User: What surface does this minibinder cover on the single-stranded DNA-binding protein from Bacteroides heparinolyticus?

Target: MLQFQIIGNLGSDAELKEGENKKSYISFSVAHTEHSGLNNAEKTIWVSVWWYGGTEKMLEYLKKGTKVFVSGRAKVTAYLDKDKAAQPGITVFAFVVELCGKKVGISDPEK

Starting binder: SPKRYFLAEPLLDGGLTFVDLRTGREISAEEYFRLYGNDPNVDWVADSEEVEEQVRRAYRAWKAQ

Backbone model:
Amino acid sequence: MLQFQIIGNLGSDAELKEGENKKSYISFSVAHTEHSGLNNAEKTIWVSVWWYGGTEKMLEYLKKGTKVFVSGRAKVTAYLDKDKAAQPGITVFAFVVELCGKKVGISDPEK
Amino acid sequence: SPKRYFLAEPLLDGGLTFVDLRTGREISAEEYFRLYGNDPNVDWVADSEEVEEQVRRAYRAWKAQ
Repeated sequence: MLQFQIIGNLGSDAELKEGENKKSYISFSVAHTEHSGLNNAEKTIWVSVWWYGGTEKMLEYLKKGTKVFVSGRAKVTAYLDKDKAAQPGITVFAFVVELCGKKVGISDPEK
Repeated sequence: SPKRYFLAEPLLDGGLTFVDLRTGREISAEEYFRLYGNDPNVDWVADSEEVEEQVRRAYRAWKAQ
């Protein structure tokens, strides 16, 4: 099993999409940003999430900037950018998508 | 409730494996078709037309046995 986990923020509102054989899934991107104090550099990792197990009701919660935890099967591809340089693409076929929320008595709030 | 989905993936030897998108467990194509091939609450997905056609061919071959 190849499992990938990420905590990050949605880059745009999630969308309901339909595949070629008319199977629906929720699609969104997630950004995880890390900081390097030495260089003041930020490193952002983007993944695409395809979530076949999600219900349409989740769309009202999966808005741009929403913080989520995603776990799933990762697929890594390469694509050429506009300068013909190879770039990695990461797609996660989600097992789990959870909203990272402030719930008293369930988990500690973030700082 | 949403359907239970498996991701169909090609193997290097030309076969298929099915990944349960609830658990991450992998099962053989033979096992998938036997357990879930006629279950209306379970379905498969693939990330390319080529893999979709491969699954359809494998299902037809399995069913003809």

Model: It covers strands and nearby loops bearing the target's aromatic Tyr52, Phe93 and Phe95, basic Lys23, Arg73 and Lys75, and acidic Glu20. Every structure and binding effect here is computed, not measured. Each step mutates the baseline, the best binder so far, and is judged against it.

User: What do Pro2Asp, Leu7Ala and Leu21Glu do?

Model: They are expected to hurt badly, leaving no reliable binding pose. In the baseline, loop residues Pro2 and Leu21 touch the target's Thr55 and Phe95, while strand residue Leu7 meets its Phe93. Shrinking one leucine and charging the other probably sacrifices hydrophobic contact.

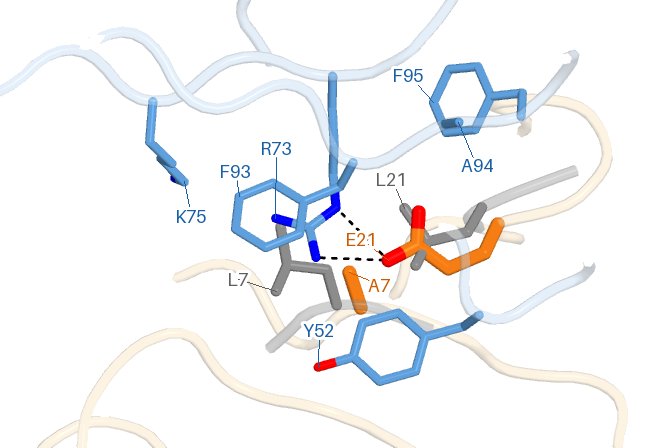
Leu21Glu and Leu7Ala near the target's Phe93 and Phe95, with old side chains gray, new ones orange and target residues blue. Each close-up shows one of several predicted models, with close polar atoms joined by dashes; some don't hold up in repeat predictions, and the text doesn't count them.

User: And Pro2Gln, Leu21Trp and Val45Ile?

Model: This set is expected to hurt severely, with no dependable placement. Besides changing the Thr55 contact, it enlarges Leu21, against the target's Phe95, and strand residue Val45, against its Lys23 and Tyr52. Both stay hydrophobic, so shape may matter.

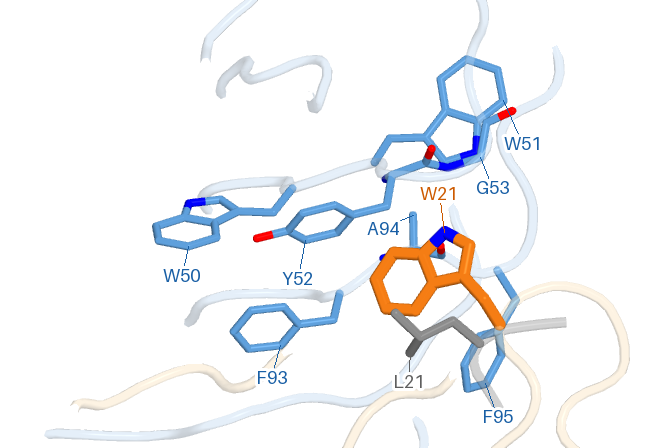
Leu21Trp near the target's Tyr52, Phe93 and Phe95.

User: What about Pro2Met, Thr17Leu and Glu52Asp?

Model: These are expected to help, and become the baseline. Helix residue 52 remains near the like-charged target Glu20, but the shorter aspartate now rests against it and hydrogen-bonds to the target's Asn21. Met2 gives up the Thr55 contact, while the binder's Leu17 grazes the target's Arg73 and Val19 settles against it. The credit cannot be divided.

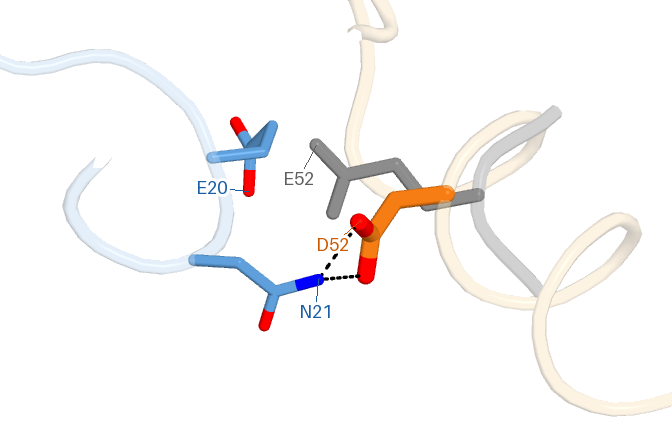
Glu52Asp beside the target's Glu20 and Asn21.

User: How do Glu26Gly, Asp43Arg and Trp44Gln fare?

Model: They are expected to hurt greatly, and the pose becomes uncertain. All lie in strands. The baseline's Glu26 pairs with the target's Arg73 and hydrogen-bonds to its Met1 backbone. Asp43 pairs with the target's Lys23, which also makes a backbone hydrogen bond with Trp44. Glycine cannot form a salt bridge, and arginine probably repels the lysine.

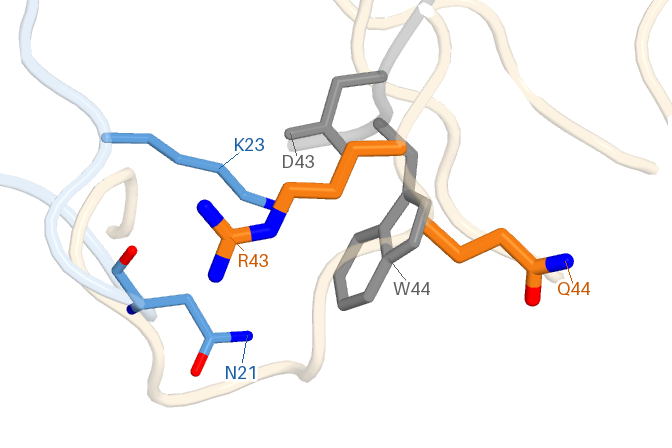
Trp44Gln and Asp43Arg, laid onto the baseline pose, near the target's Asn21 and Lys23.

User: What happens with Glu9Tyr, Leu21Pro and Glu26Val?

Model: The trio is expected to hurt badly, giving no credible complex. Strand residues Glu9 and Glu26 both form salt bridges with the target's Arg73, which neutral replacements cannot. Proline may also distort the loop facing its Phe95.

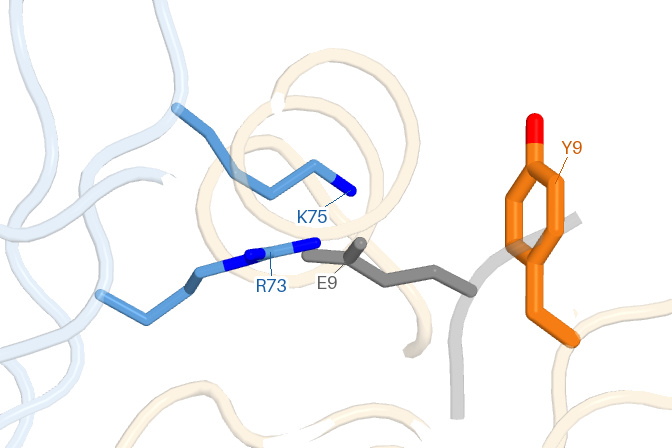
Glu9Tyr, laid onto the baseline pose, near the target's Arg73 and Lys75.

User: And Glu26Ala, Val45Ile and Ala46Val?

Model: These are expected to hurt heavily, with no trustworthy pose. Alanine removes Glu26's charge beside the target's Arg73. The others add bulk near its Tyr52, which Val45 contacts and loop residue Ala46 brushes, so crowding is also possible.

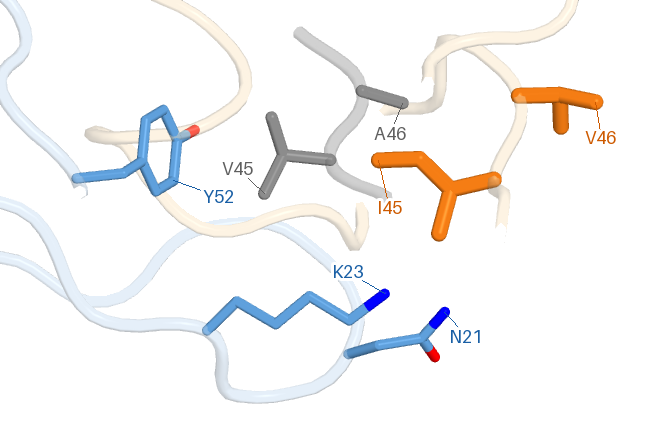
Ala46Val and Val45Ile, laid onto the baseline pose, near the target's Lys23 and Tyr52.

User: What of Lys3Arg, Val19Leu and Asp47Met?

Model: The combination is expected to hurt considerably. In its loop, Met47 still touches the target's Lys75 and Phe93, but loses aspartate's Lys75 salt bridge and Trp50 contact. The binder's Glu26 and Asp52 also lose their hydrogen bonds. Strand residue Leu19 newly reaches the target's Phe95, apparently too little compensation, and position 3 stays off the interface.

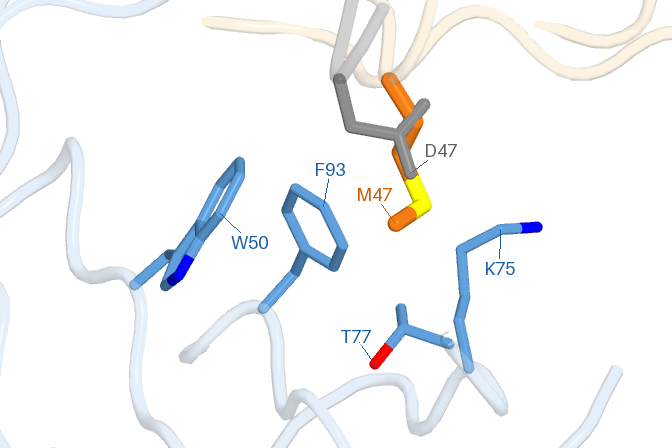
Asp47Met near the target's Trp50, Lys75 and Phe93.

User: How about Phe6Tyr, Tyr32Phe and Gly37Pro?

Model: They are expected to help, and are carried forward. These strand, helix and loop positions have no lasting target contact before or after, and Glu26 loses its hydrogen bond to the target's Met1, so contacts don't explain the gain. Proline might stiffen the loop.

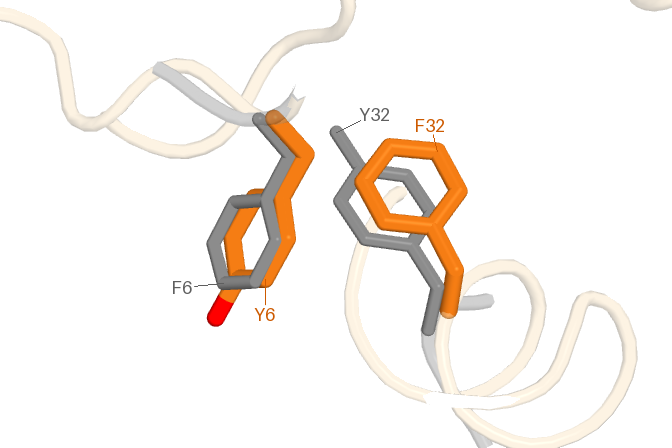
Phe6Tyr and Tyr32Phe, with no target residue close enough to draw.

User: And Leu7Gln, Asp43Gln and Asp47Tyr?

Model: This step is expected to hurt severely, leaving the placement unresolved. Glutamine puts a polar group where Leu7 meets the target's Phe93, and the other mutations remove the acids paired with its Lys23 and Lys75. Any of these could be responsible.

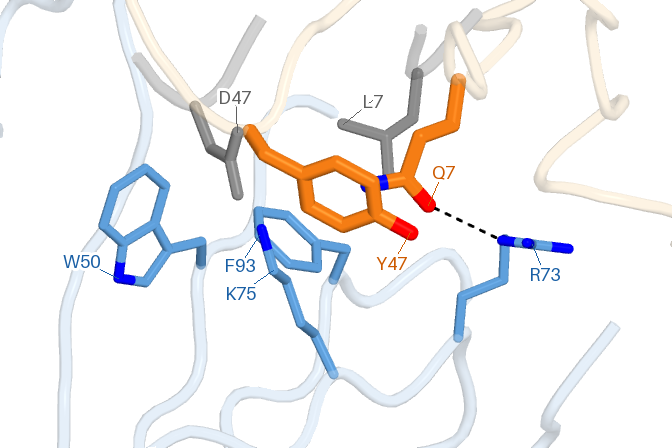
Asp47Tyr and Leu7Gln near the target's Trp50, Lys75 and Phe93.

User: What do Ala61Glu and Trp62Tyr do?

Model: They are expected to make little difference, so the baseline stands. Both sit in the second helix, and neither the old nor the new side chains engage the target.

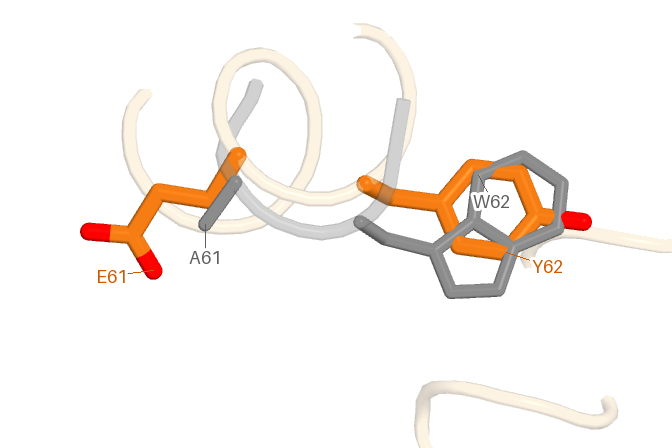
Ala61Glu and Trp62Tyr, with no target residue within drawing range.

User: What about Met2Asp, Asp20Ile and Arg56His?

Model: These are expected to hurt greatly, yielding no reliable pose. The baseline's Met2 has no stable contact, and strand residue Asp20 only skims the target's Phe95. Helix residue Arg56 hydrogen-bonds to the target's Asn21, which the shorter histidine may not reach.

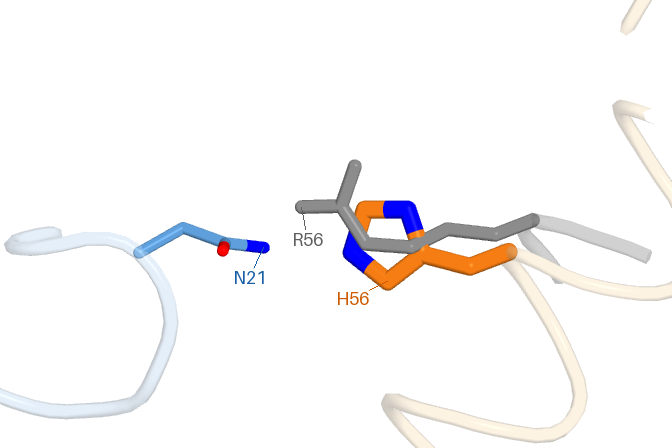
Arg56His beside the target's Asn21.

User: And Trp44Glu, Val45Leu and Ser48Arg?

Model: The set is expected to hurt badly, with no convincing arrangement. Glutamate and leucine may unsettle the strand running past the target's Lys23 and Tyr52. Arginine could pair with the target's Glu20, which loop residue Ser48 grazes, but may be too bulky there.

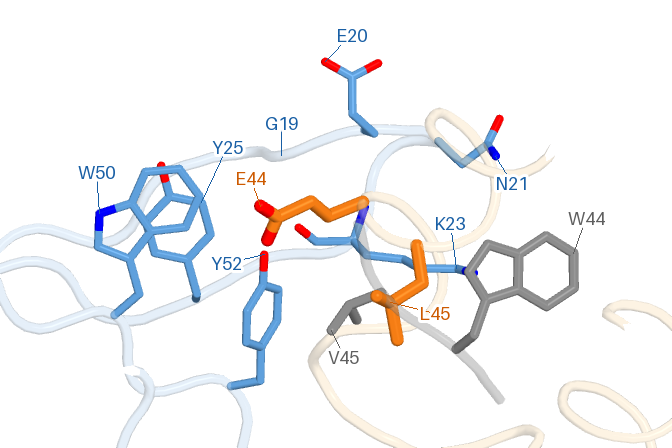
Val45Leu and Trp44Glu, laid onto the baseline pose, near the target's Lys23 and Tyr52.

User: How do Gln54Arg and Trp62Tyr compare?

Model: The pair is expected to hurt. Neither helix position holds the target before or after, but the binder's nearby Arg56 loses its hydrogen bond to the target's Asn21, suggesting an indirect effect.

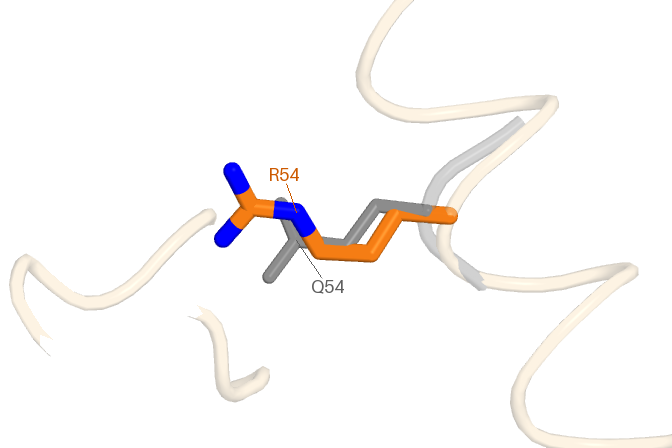
Gln54Arg, with no target residue near enough to show.

User: And Lys3Pro with Trp62Tyr?

Model: Together they are expected to help, and form the new baseline. Neither position engages the target, but the binder's Met2 now rests on the target's Gly53. Proline may steady that loop, although no variant isolates it.

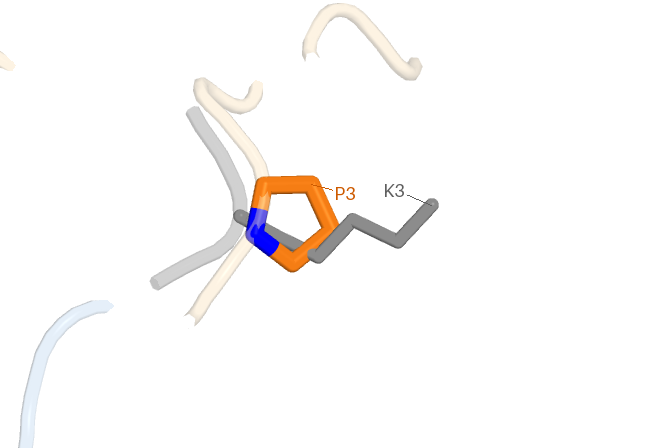
Lys3Pro, with no target residue close enough to draw.

User: What happens with Val19Leu, Arg25Gln and Asp43His?

Model: They are expected to hurt substantially. His43 touches the target's Lys23 without aspartate's salt bridge, and strand residue 25 stops brushing its Met1. Leu19 keeps the target's Arg73 and adds Met1 and Phe95, yet the binder's Glu26 loses its salt bridge, while Met2 leaves Gly53 and Asp47 leaves Trp50. Extra hydrophobic contact seems a poor trade for these losses.

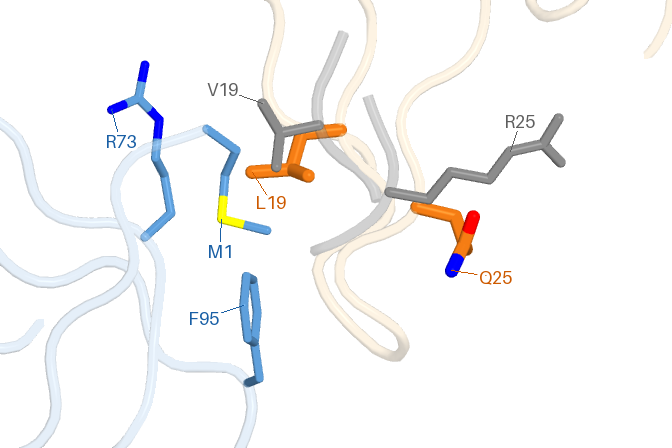
Val19Leu and Arg25Gln near the target's Met1, Arg73 and Phe95.

User: What of Glu9Ala and Val19Ala?

Model: These are expected to hurt heavily, leaving no dependable pose. Both original side chains lie against the target's Arg73, with Glu9 also pairing with its charge. Alanines probably leave that arginine poorly supported.

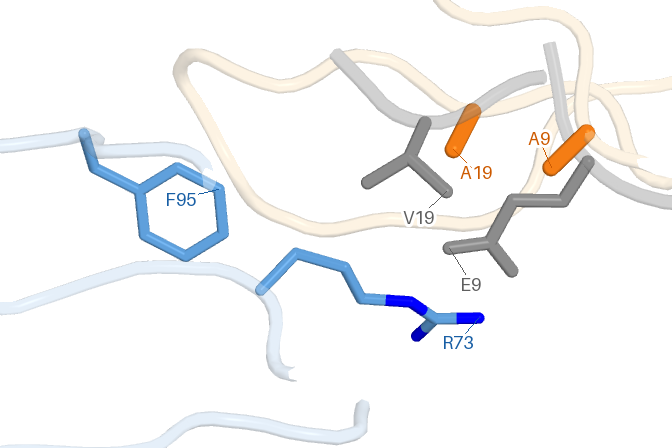
Glu9Ala and Val19Ala, laid onto the baseline pose, near the target's Arg73 and Phe95.

User: And Val19Tyr, Leu21Met and Arg25Phe?

Model: The trio is expected to hurt severely, and the placement is doubtful. Aromatic rings may crowd the spots where Val19 meets the target's Arg73 and Arg25 skims its Met1. Methionine may fit its Phe95 less snugly than leucine does.

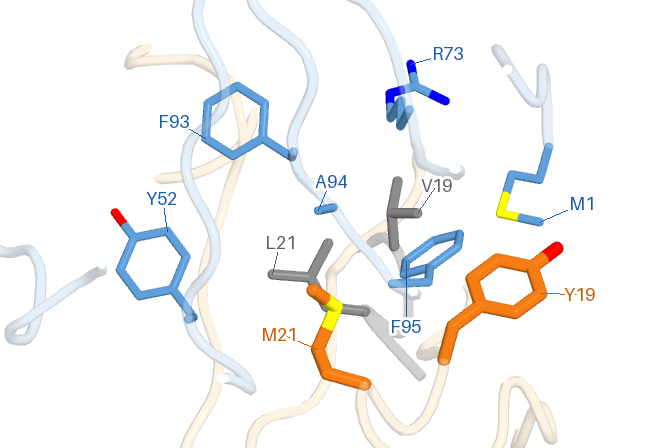
Leu21Met and Val19Tyr near the target's Met1, Arg73 and Phe95.

User: How about Met2Leu, Glu49Asp and Arg56Glu?

Model: They are expected to hurt. Leu2 extends the contact from the target's Gly53 to Gly54 and Thr55, but the second helix loses ground. Position 49 trades a backbone hydrogen bond with the target's Glu20 for like-charge proximity, Glu56 lacks arginine's bond to Asn21, and the binder's Asp52 no longer rests on Glu20. Those losses probably outweigh the gain.

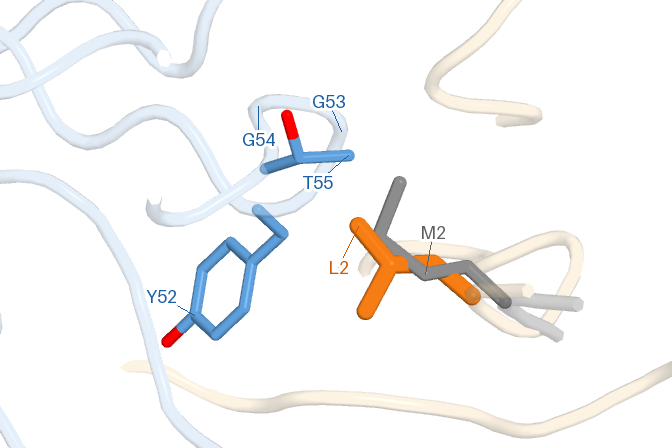
Met2Leu near the target's Gly53, Gly54 and Thr55.

User: Which design comes out best?

Model: The baseline carrying Pro2Met, Lys3Pro, Phe6Tyr, Thr17Leu, Tyr32Phe, Gly37Pro, Glu52Asp and Trp62Tyr. It is predicted to bind far better than the start, with a confidently modelled interface.

Final binder: SMPRYYLAEPLLDGGLLFVDLRTGREISAEEFFRLYPNDPNVDWVADSEEVDEQVRRAYRAYKAQ

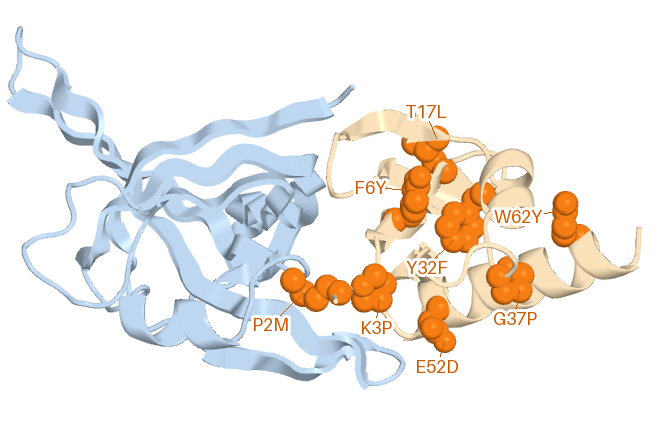
The final complex, with the target pale blue, the binder pale orange and side chains differing from the start as orange spheres.

User: What does this target want from a binder?

Model: The predictions favor acids facing its basic residues: binder Glu9 and Glu26 at Arg73, Asp43 at Lys23, and Asp47 at Lys75. They favor hydrophobic partners for its rings, with binder Tyr5 and Val45 on Tyr52, Leu7 on Phe93 and Leu21 on Phe95. The binder's compact Val19 supports the target's Arg73, Trp44 makes a backbone hydrogen bond with Lys23, and Met2 covers Gly53. At the target's Glu20 and Asn21, they favor hydrogen bonds from binder Glu49, Asp52 and Arg56.

They disfavor removing those acids, replacing Leu7 or Leu21, enlarging Val19 or Val45, and giving up polar bonds for extra hydrophobic contact. Because the mutations come in groups, these preferences are inferences about each position.